The target is an SH3b domain-containing protein from Roseivirga seohaensis.

Target sequence: MGQSYYVSSSSLNLRVGPSIESKSIQTLSQYDNVTMLEESGEWYKIQFGDKTGYANKNFLKAGKAVTSISSYRIGATCKDGTSSSATGRGACSHHGGVSSWRTKSTKVLLRVEKG

Starting binder: DREERRVRRIARRLLREHPRRFERIMRRIKDPRRRENALIKLMAEVLKGRVKSEDFFDKILREVRRRLKRMLGQ

Predicted structure:
Amino acid sequence: MGQSYYVSSSSLNLRVGPSIESKSIQTLSQYDNVTMLEESGEWYKIQFGDKTGYANKNFLKAGKAVTSISSYRIGATCKDGTSSSATGRGACSHHGGVSSWRTKSTKVLLRVEKG
Amino acid sequence: DREERRVRRIARRLLREHPRRFERIMRRIKDPRRRENALIKLMAEVLKGRVKSEDFFDKILREVRRRLKRMLGQ
Repeated sequence: MGQSYYVSSSSLNLRVGPSIESKSIQTLSQYDNVTMLEESGEWYKIQFGDKTGYANKNFLKAGKAVTSISSYRIGATCKDGTSSSATGRGACSHHGGVSSWRTKSTKVLLRVEKG
Repeated sequence: DREERRVRRIARRLLREHPRRFERIMRRIKDPRRRENALIKLMAEVLKGRVKSEDFFDKILREVRRRLKRMLGQ
């Protein structure tokens, strides 16, 4: 039975073999959950979905990541059709007010569970 | 560029940080390919926890391998 780990870096290669010279099967994203099958030096053999491979253990942490999607404003589209980089009170004040907020989403770590 | 200079600087420093462990590998492993891989493993162990990005980590180790090949005539 394997142990739960998650990707701690922004990205992480899942490789065919335990070497930086081995081909990448897939690039994992931050907080992706994986199953650690065995340790081999500086590498973990892991399973991600239906794929098995090797990843640099320096960028994996023990536990199961529980995440959420967080959205935040990056600007506004004003009612007169202009764009603003403002994200708060007073955005589009000379342009008829805000028609819509432009947002960006990011994955955030809520907690780590024993896995 | 600036990242490339950092990669080169870190790789040079890594190759000099543990001369006794480096020399032990050179003495105990005679097969050139096995020796190179053992030295890369050492440098990876030393670099552990020093960089946050896997991409940057890999760039440093590739530079270390390139320098090792030139140093060892391989």

All structures and binding outcomes here are computed predictions, untested by experiment.

## Variant 1: F57I

F57I is predicted to weaken binding greatly. In the parent sequence, F57 on binder helix 4 rests against target F59. With isoleucine there, the binder has no reliable placement, which suggests that a shorter, branched side chain cannot replace the contact between two aromatic rings. F57 stays.

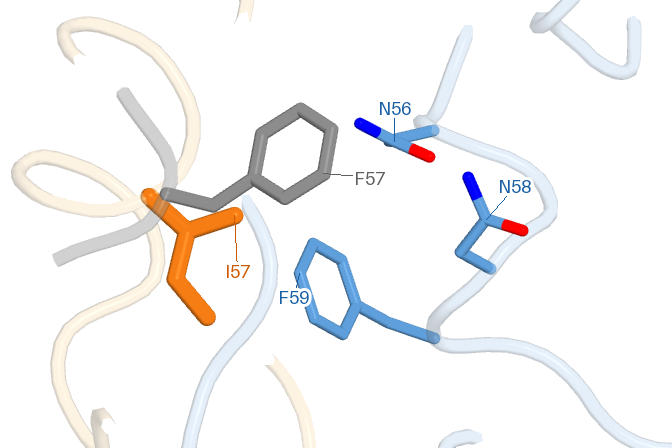
F57I near target N56, N58 and F59, with the old side chain gray, the new one orange and target residues blue. These views use one predicted model apiece and draw its polar contacts as dashes; a bond that most other predictions lack is treated as absent in the text.

## Variant 2: I29T/E36Q/N37D/V46A

The I29T/E36Q/N37D/V46A variant is predicted to bind more strongly. Binder position 29 lies in a loop and the other three in helix 3. The mutations trim hydrophobic bulk and move a negative charge one position along. None of these residues holds a steady target contact before or after, so contacts do not explain the gain, and no single mutation can be credited. All four enter the parent sequence.

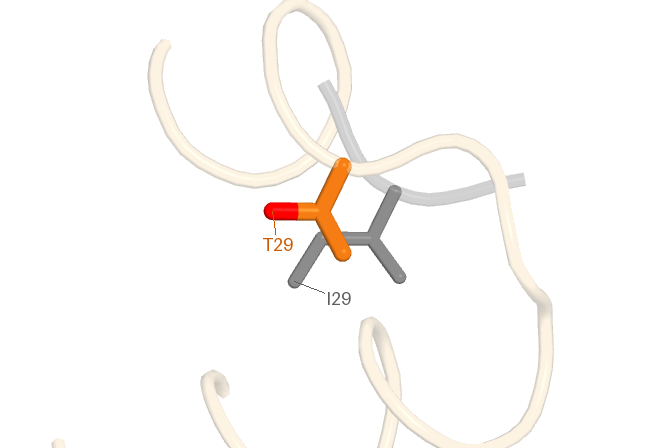
I29T, with no target residue near enough to draw.

## Variant 3: G49K

Under G49K, predicted affinity for the target drops sharply. Binder G49, in the loop between helices 3 and 4, makes a backbone hydrogen bond to target N58, whereas the lysine variant has no dependable docking. Glycine can adopt backbone angles that strain other residues, and this loop may need that freedom. G49 is kept.

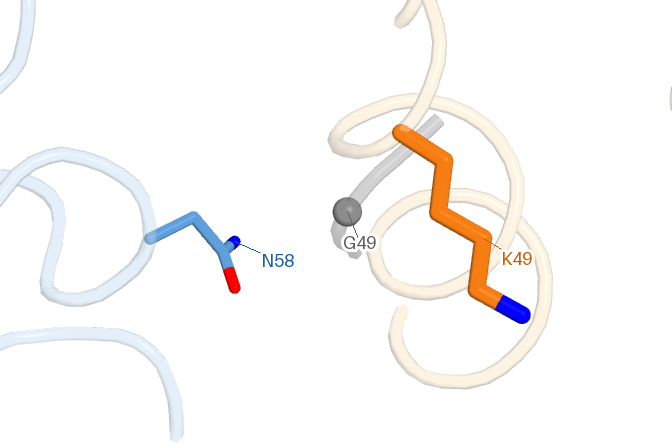
G49K beside target N58.

## Variant 4: E54D

Introduced into the parent sequence, E54D produces a large loss in computed binding. E54 on binder helix 4 lies against target L12, N13 and F59, and hydrogen-bonds to both the backbone and side chain of N13. Aspartate keeps the charge but is one methylene shorter, and no convincing complex forms. Reach therefore appears to matter, and E54 remains.

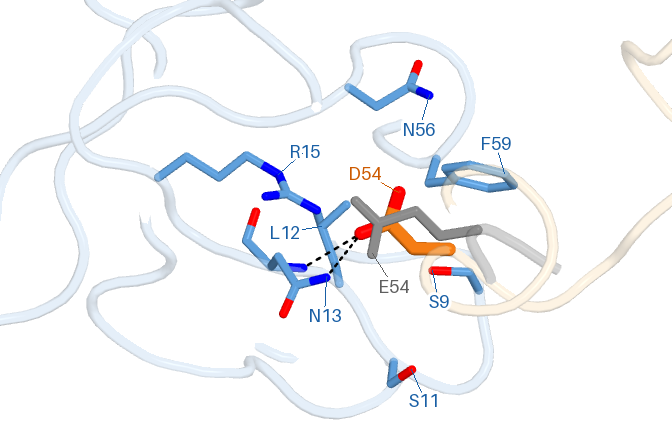
E54D among target residues including L12, N13 and F59.

## Variant 5: F57M

The expected effect of F57M is to weaken binding. The binder ring that meets target F59 gives way to a flexible hydrophobic chain, and the binding position becomes uncertain. The loss is smaller than with isoleucine, perhaps because methionine adapts better to the space while still lacking a flat face. The mutation is dropped.

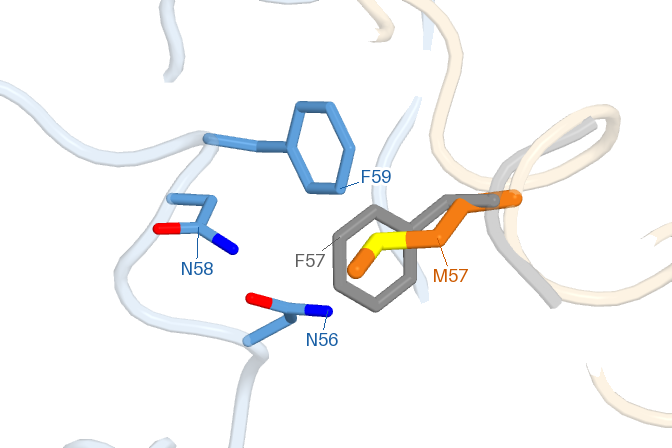
F57M near target N56, N58 and F59.

## Variant 6: K48R

The K48R variant is predicted to bind more strongly. Binder loop residue K48 touches target N58 and sits near the like charge of target K57. Arginine retains both features and adds a salt bridge to target E42. Its longer reach and broad charged group plausibly account for the gain, and R48 joins the parent sequence.

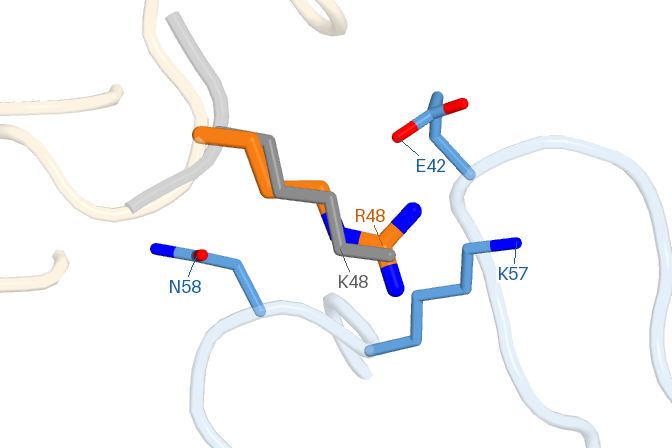
K48R with target E42, K57 and N58.

## Variant 7: E54K

Under E54K, modelled affinity falls steeply. The binder glutamate can accept hydrogen bonds from target N13, while lysine's charged tip can only donate them and may also be repelled by nearby target R15. The variant cannot be placed with confidence and is set aside.

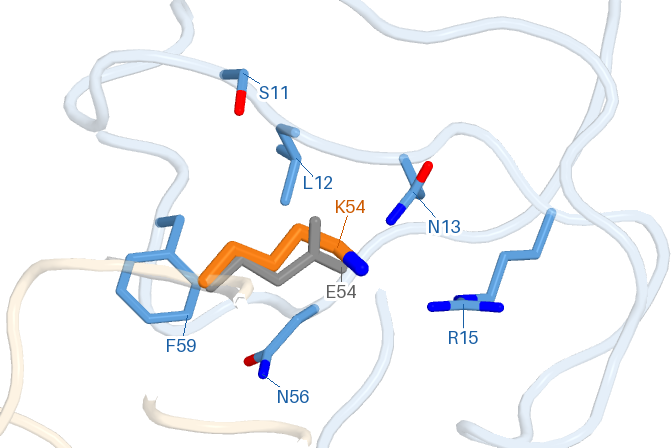
E54K overlaid on the parent's pose, near target L12, N13, R15 and F59.

## Variant 8: E45K/G49Q/K52F/F57N

Added to the parent sequence, E45K/G49Q/K52F/F57N produces a large predicted loss in binding. Beforehand, binder E45 on helix 3 sits near the like-charged target E42, and binder loop residue K52 grazes target S9 and F59. Reversing the charge at 45 could ease repulsion, but the set also replaces the glycine bonded to target N58 and the ring against target F59. No trustworthy pose remains, the individual effects cannot be separated, and none of the four is kept.

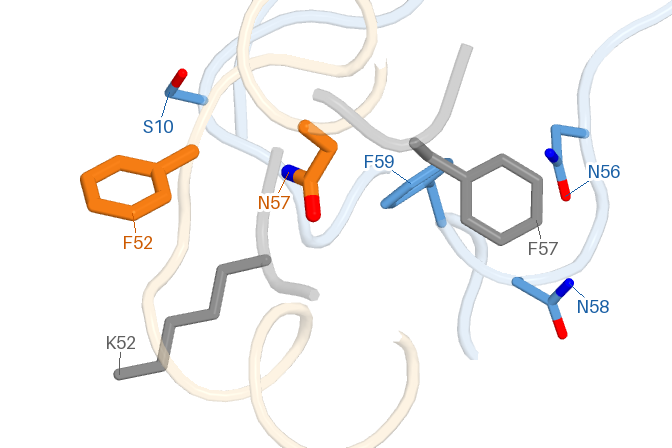
F57N and K52F near target S10, N56, N58 and F59.

## Variant 9: F57R

What F57R does to computed binding is weaken it severely. A charged side chain replaces the binder's nonpolar contact with target F59, leaving no well-defined complex. Together with the isoleucine and methionine results, this suggests that both hydrophobicity and ring shape count here. The parent sequence keeps F57.

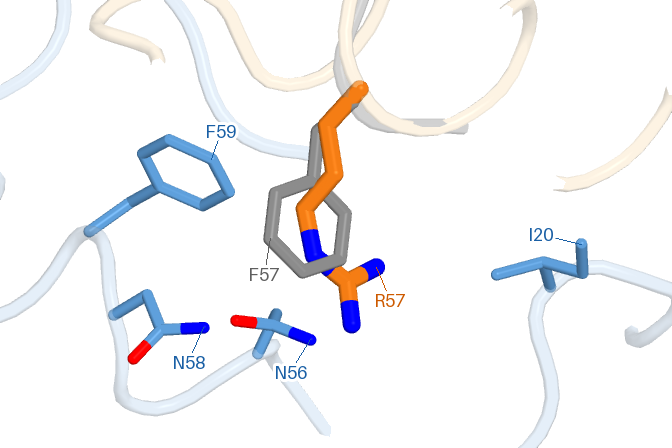
F57R with target I20, N56, N58 and F59.

## Variant 10: R48W/S53I/F57Y/L61F

The R48W/S53I/F57Y/L61F variant is expected to bind far less strongly. Tryptophan cannot make binder R48's salt bridge to target E42, and tyrosine adds a hydroxyl to the ring facing target F59. Binder S53 in the loop and L61 on helix 4, which only brush target F59 and I20 respectively, both grow bulkier. Crowding or the lost charge could explain why no clear pose emerges, but tyrosine cannot be judged alone. The set is discarded.

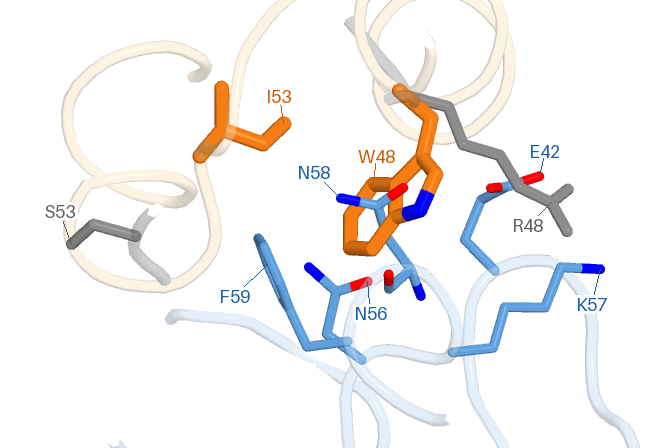
R48W and S53I overlaid on the parent's pose, near target E42, K57, N58 and F59.

## Variant 11: R48Q/S53Y/F57R/R65M

Under R48Q/S53Y/F57R/R65M, expected affinity goes down. The binder docks differently: position 48 leaves target E42 and N58 to lie against target Y72, with a backbone hydrogen bond, and position 57 trades target F59 for a hydrogen bond to the backbone of target L109. Binder positions 53 and 65 (helix 4) lose their faint contacts with target F59 and E21. The new arrangement apparently does not repay what is lost, and the parent sequence stands.

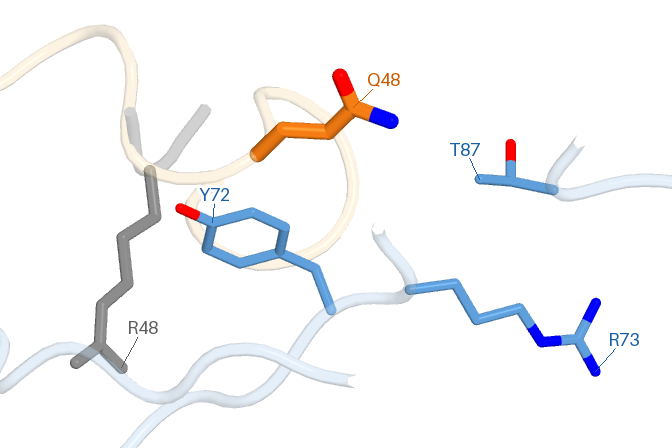
R48Q near target Y72, R73 and T87, with the old binder overlaid on the new pose.

## Variant 12: E54Q

Placed in the parent sequence, E54Q produces a large loss in modelled binding. Glutamine has the length to reach target L12, N13 and F59, yet the binder finds no secure position. The amide removes the charge and turns one acceptor into a donor. Given E54D, the hydrogen bonds to target N13 seem to need both the carboxylate and its full reach. E54 stays.

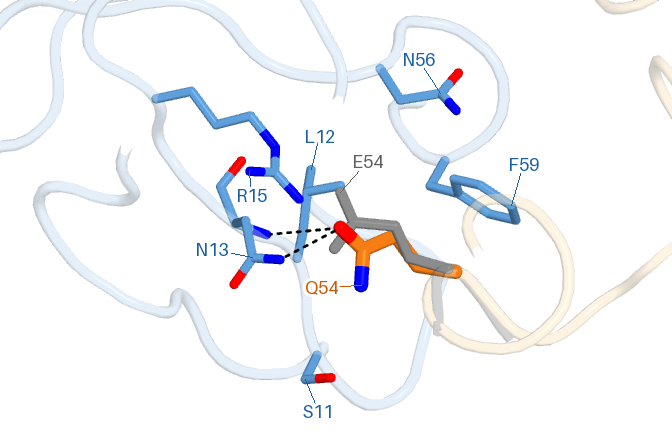
E54Q among target residues including L12, N13, R15 and F59.

## Variant 13: G49K

G49K, now made next to binder R48, is predicted to weaken binding greatly. As before, a complex with a backbone hydrogen bond to target N58 gives way to an uncertain one. The neighbouring arginine does not appear to relax the loop's need for glycine, so G49 is retained.

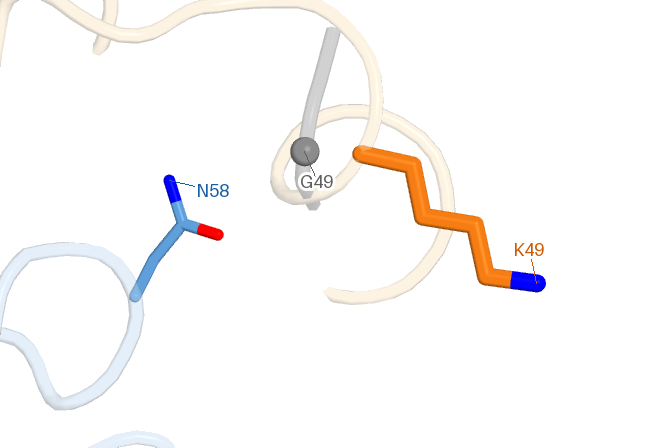
G49K overlaid on the parent's pose beside target N58.

## Variant 14: E45Y/K52Y/E54V/D58S

The E45Y/K52Y/E54V/D58S variant is expected to bind much more weakly. The tyrosines replace binder residues near target E42, S9 and F59. Valine cannot supply binder E54's hydrogen bonds to target N13, and serine cannot form the salt bridge that binder D58, on helix 4, makes with target R15. These two losses are plausible causes of the unresolved docking, though neither is isolated here. Nothing carries forward.

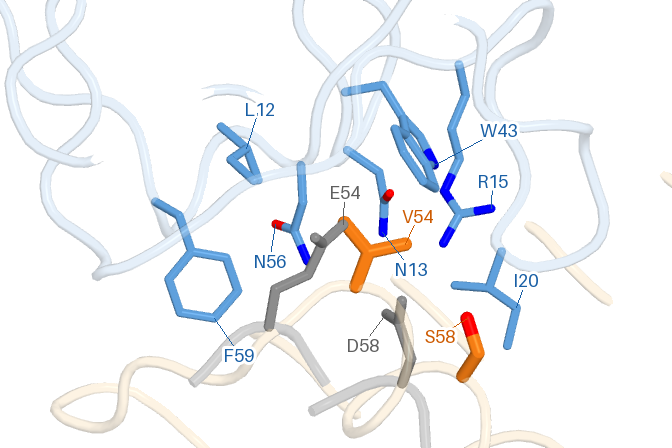
E54V and D58S overlaid on the parent's pose, near target N13, R15, I20 and F59.

## Variant 15: D58N

Under D58N, computed affinity goes down sharply. Binder D58 pairs with target R15 and leans on target I20. Asparagine is nearly the same size but neutral, and it yields no reliable complex, which points to the charge as the important feature. D58 is kept.

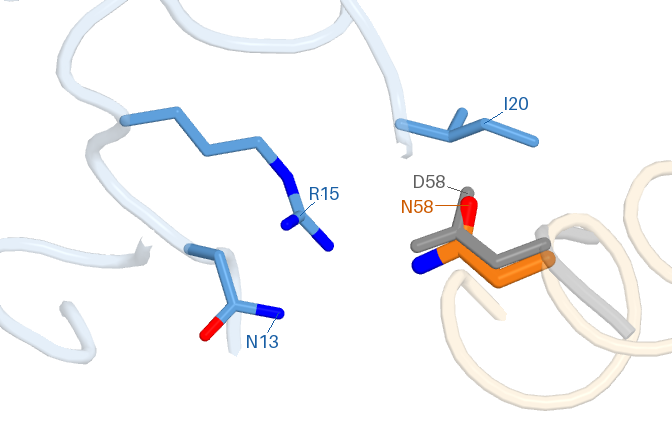
D58N with target N13, R15 and I20.

## Variant 16: M71E

Introduced into the parent sequence, M71E produces a large gain in predicted binding. Neither side chain at this helix 4 position stays in contact with the target, but the pose shifts. Binder R33 now rests on target P18 and hydrogen-bonds to target S40, while binder Q36 bonds to the backbone of target I20. Two like-charge pairings disappear, binder E45 with target E42 and binder R48 with target K57, as does R48's salt bridge to target E42. The rearrangement may account for the gain, though the contacts do not show how M71E brings it about. The mutation is kept.

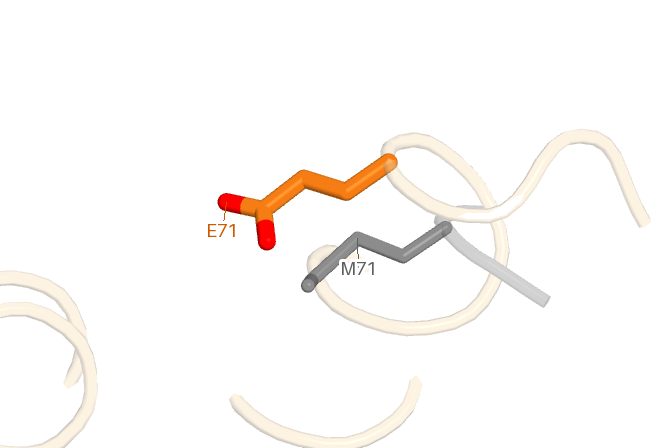
M71E, with the old binder overlaid on the new pose and no target residue near enough to draw.

## Final design

The best design carries I29T/E36Q/N37D/V46A/K48R/M71E. Its interface is modelled with confidence, and it is predicted to bind far better than the starting binder.

Final sequence: DREERRVRRIARRLLREHPRRFERIMRRTKDPRRRQDALIKLMAEALRGRVKSEDFFDKILREVRRRLKRELGQ

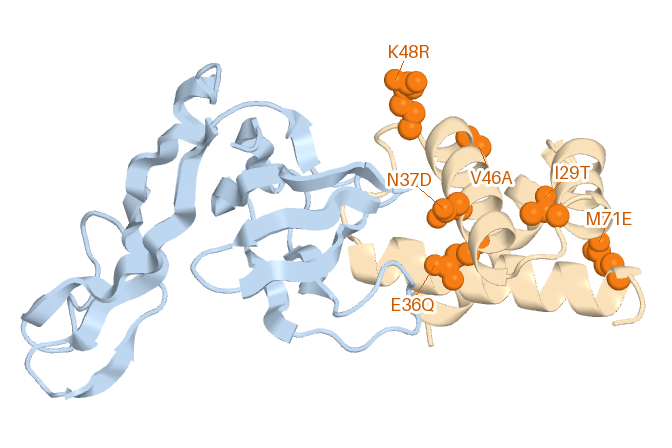
The final complex, with the target pale blue, the binder pale orange and side chains that differ from the start as orange spheres.

## What the target wants

The predictions favor three anchors on binder helix 4: glutamate at 54 to hydrogen-bond with target N13, phenylalanine at 57 against target F59, and aspartate at 58 to pair with target R15. They also favor glycine at binder position 49, possibly for the shape of the loop.

Other final contacts are not tested individually. On binder helix 3, R33 reaches target P18 and S40, Q36 bonds to target S19, I20 and E21, and D37 bonds to target W43. Binder I40, K41 and A44 cover the target patch of E42, W43 and N58. Further along, binder K52 pairs backbones with target S10, binder L61 and R62 lie against target I20, and binder R65 forms a salt bridge with target E21.

The predictions argue against even conservative swaps at the anchors, such as E54D, E54Q, F57M or D58N. They favor leaving that core intact while varying its edges and positions away from the interface.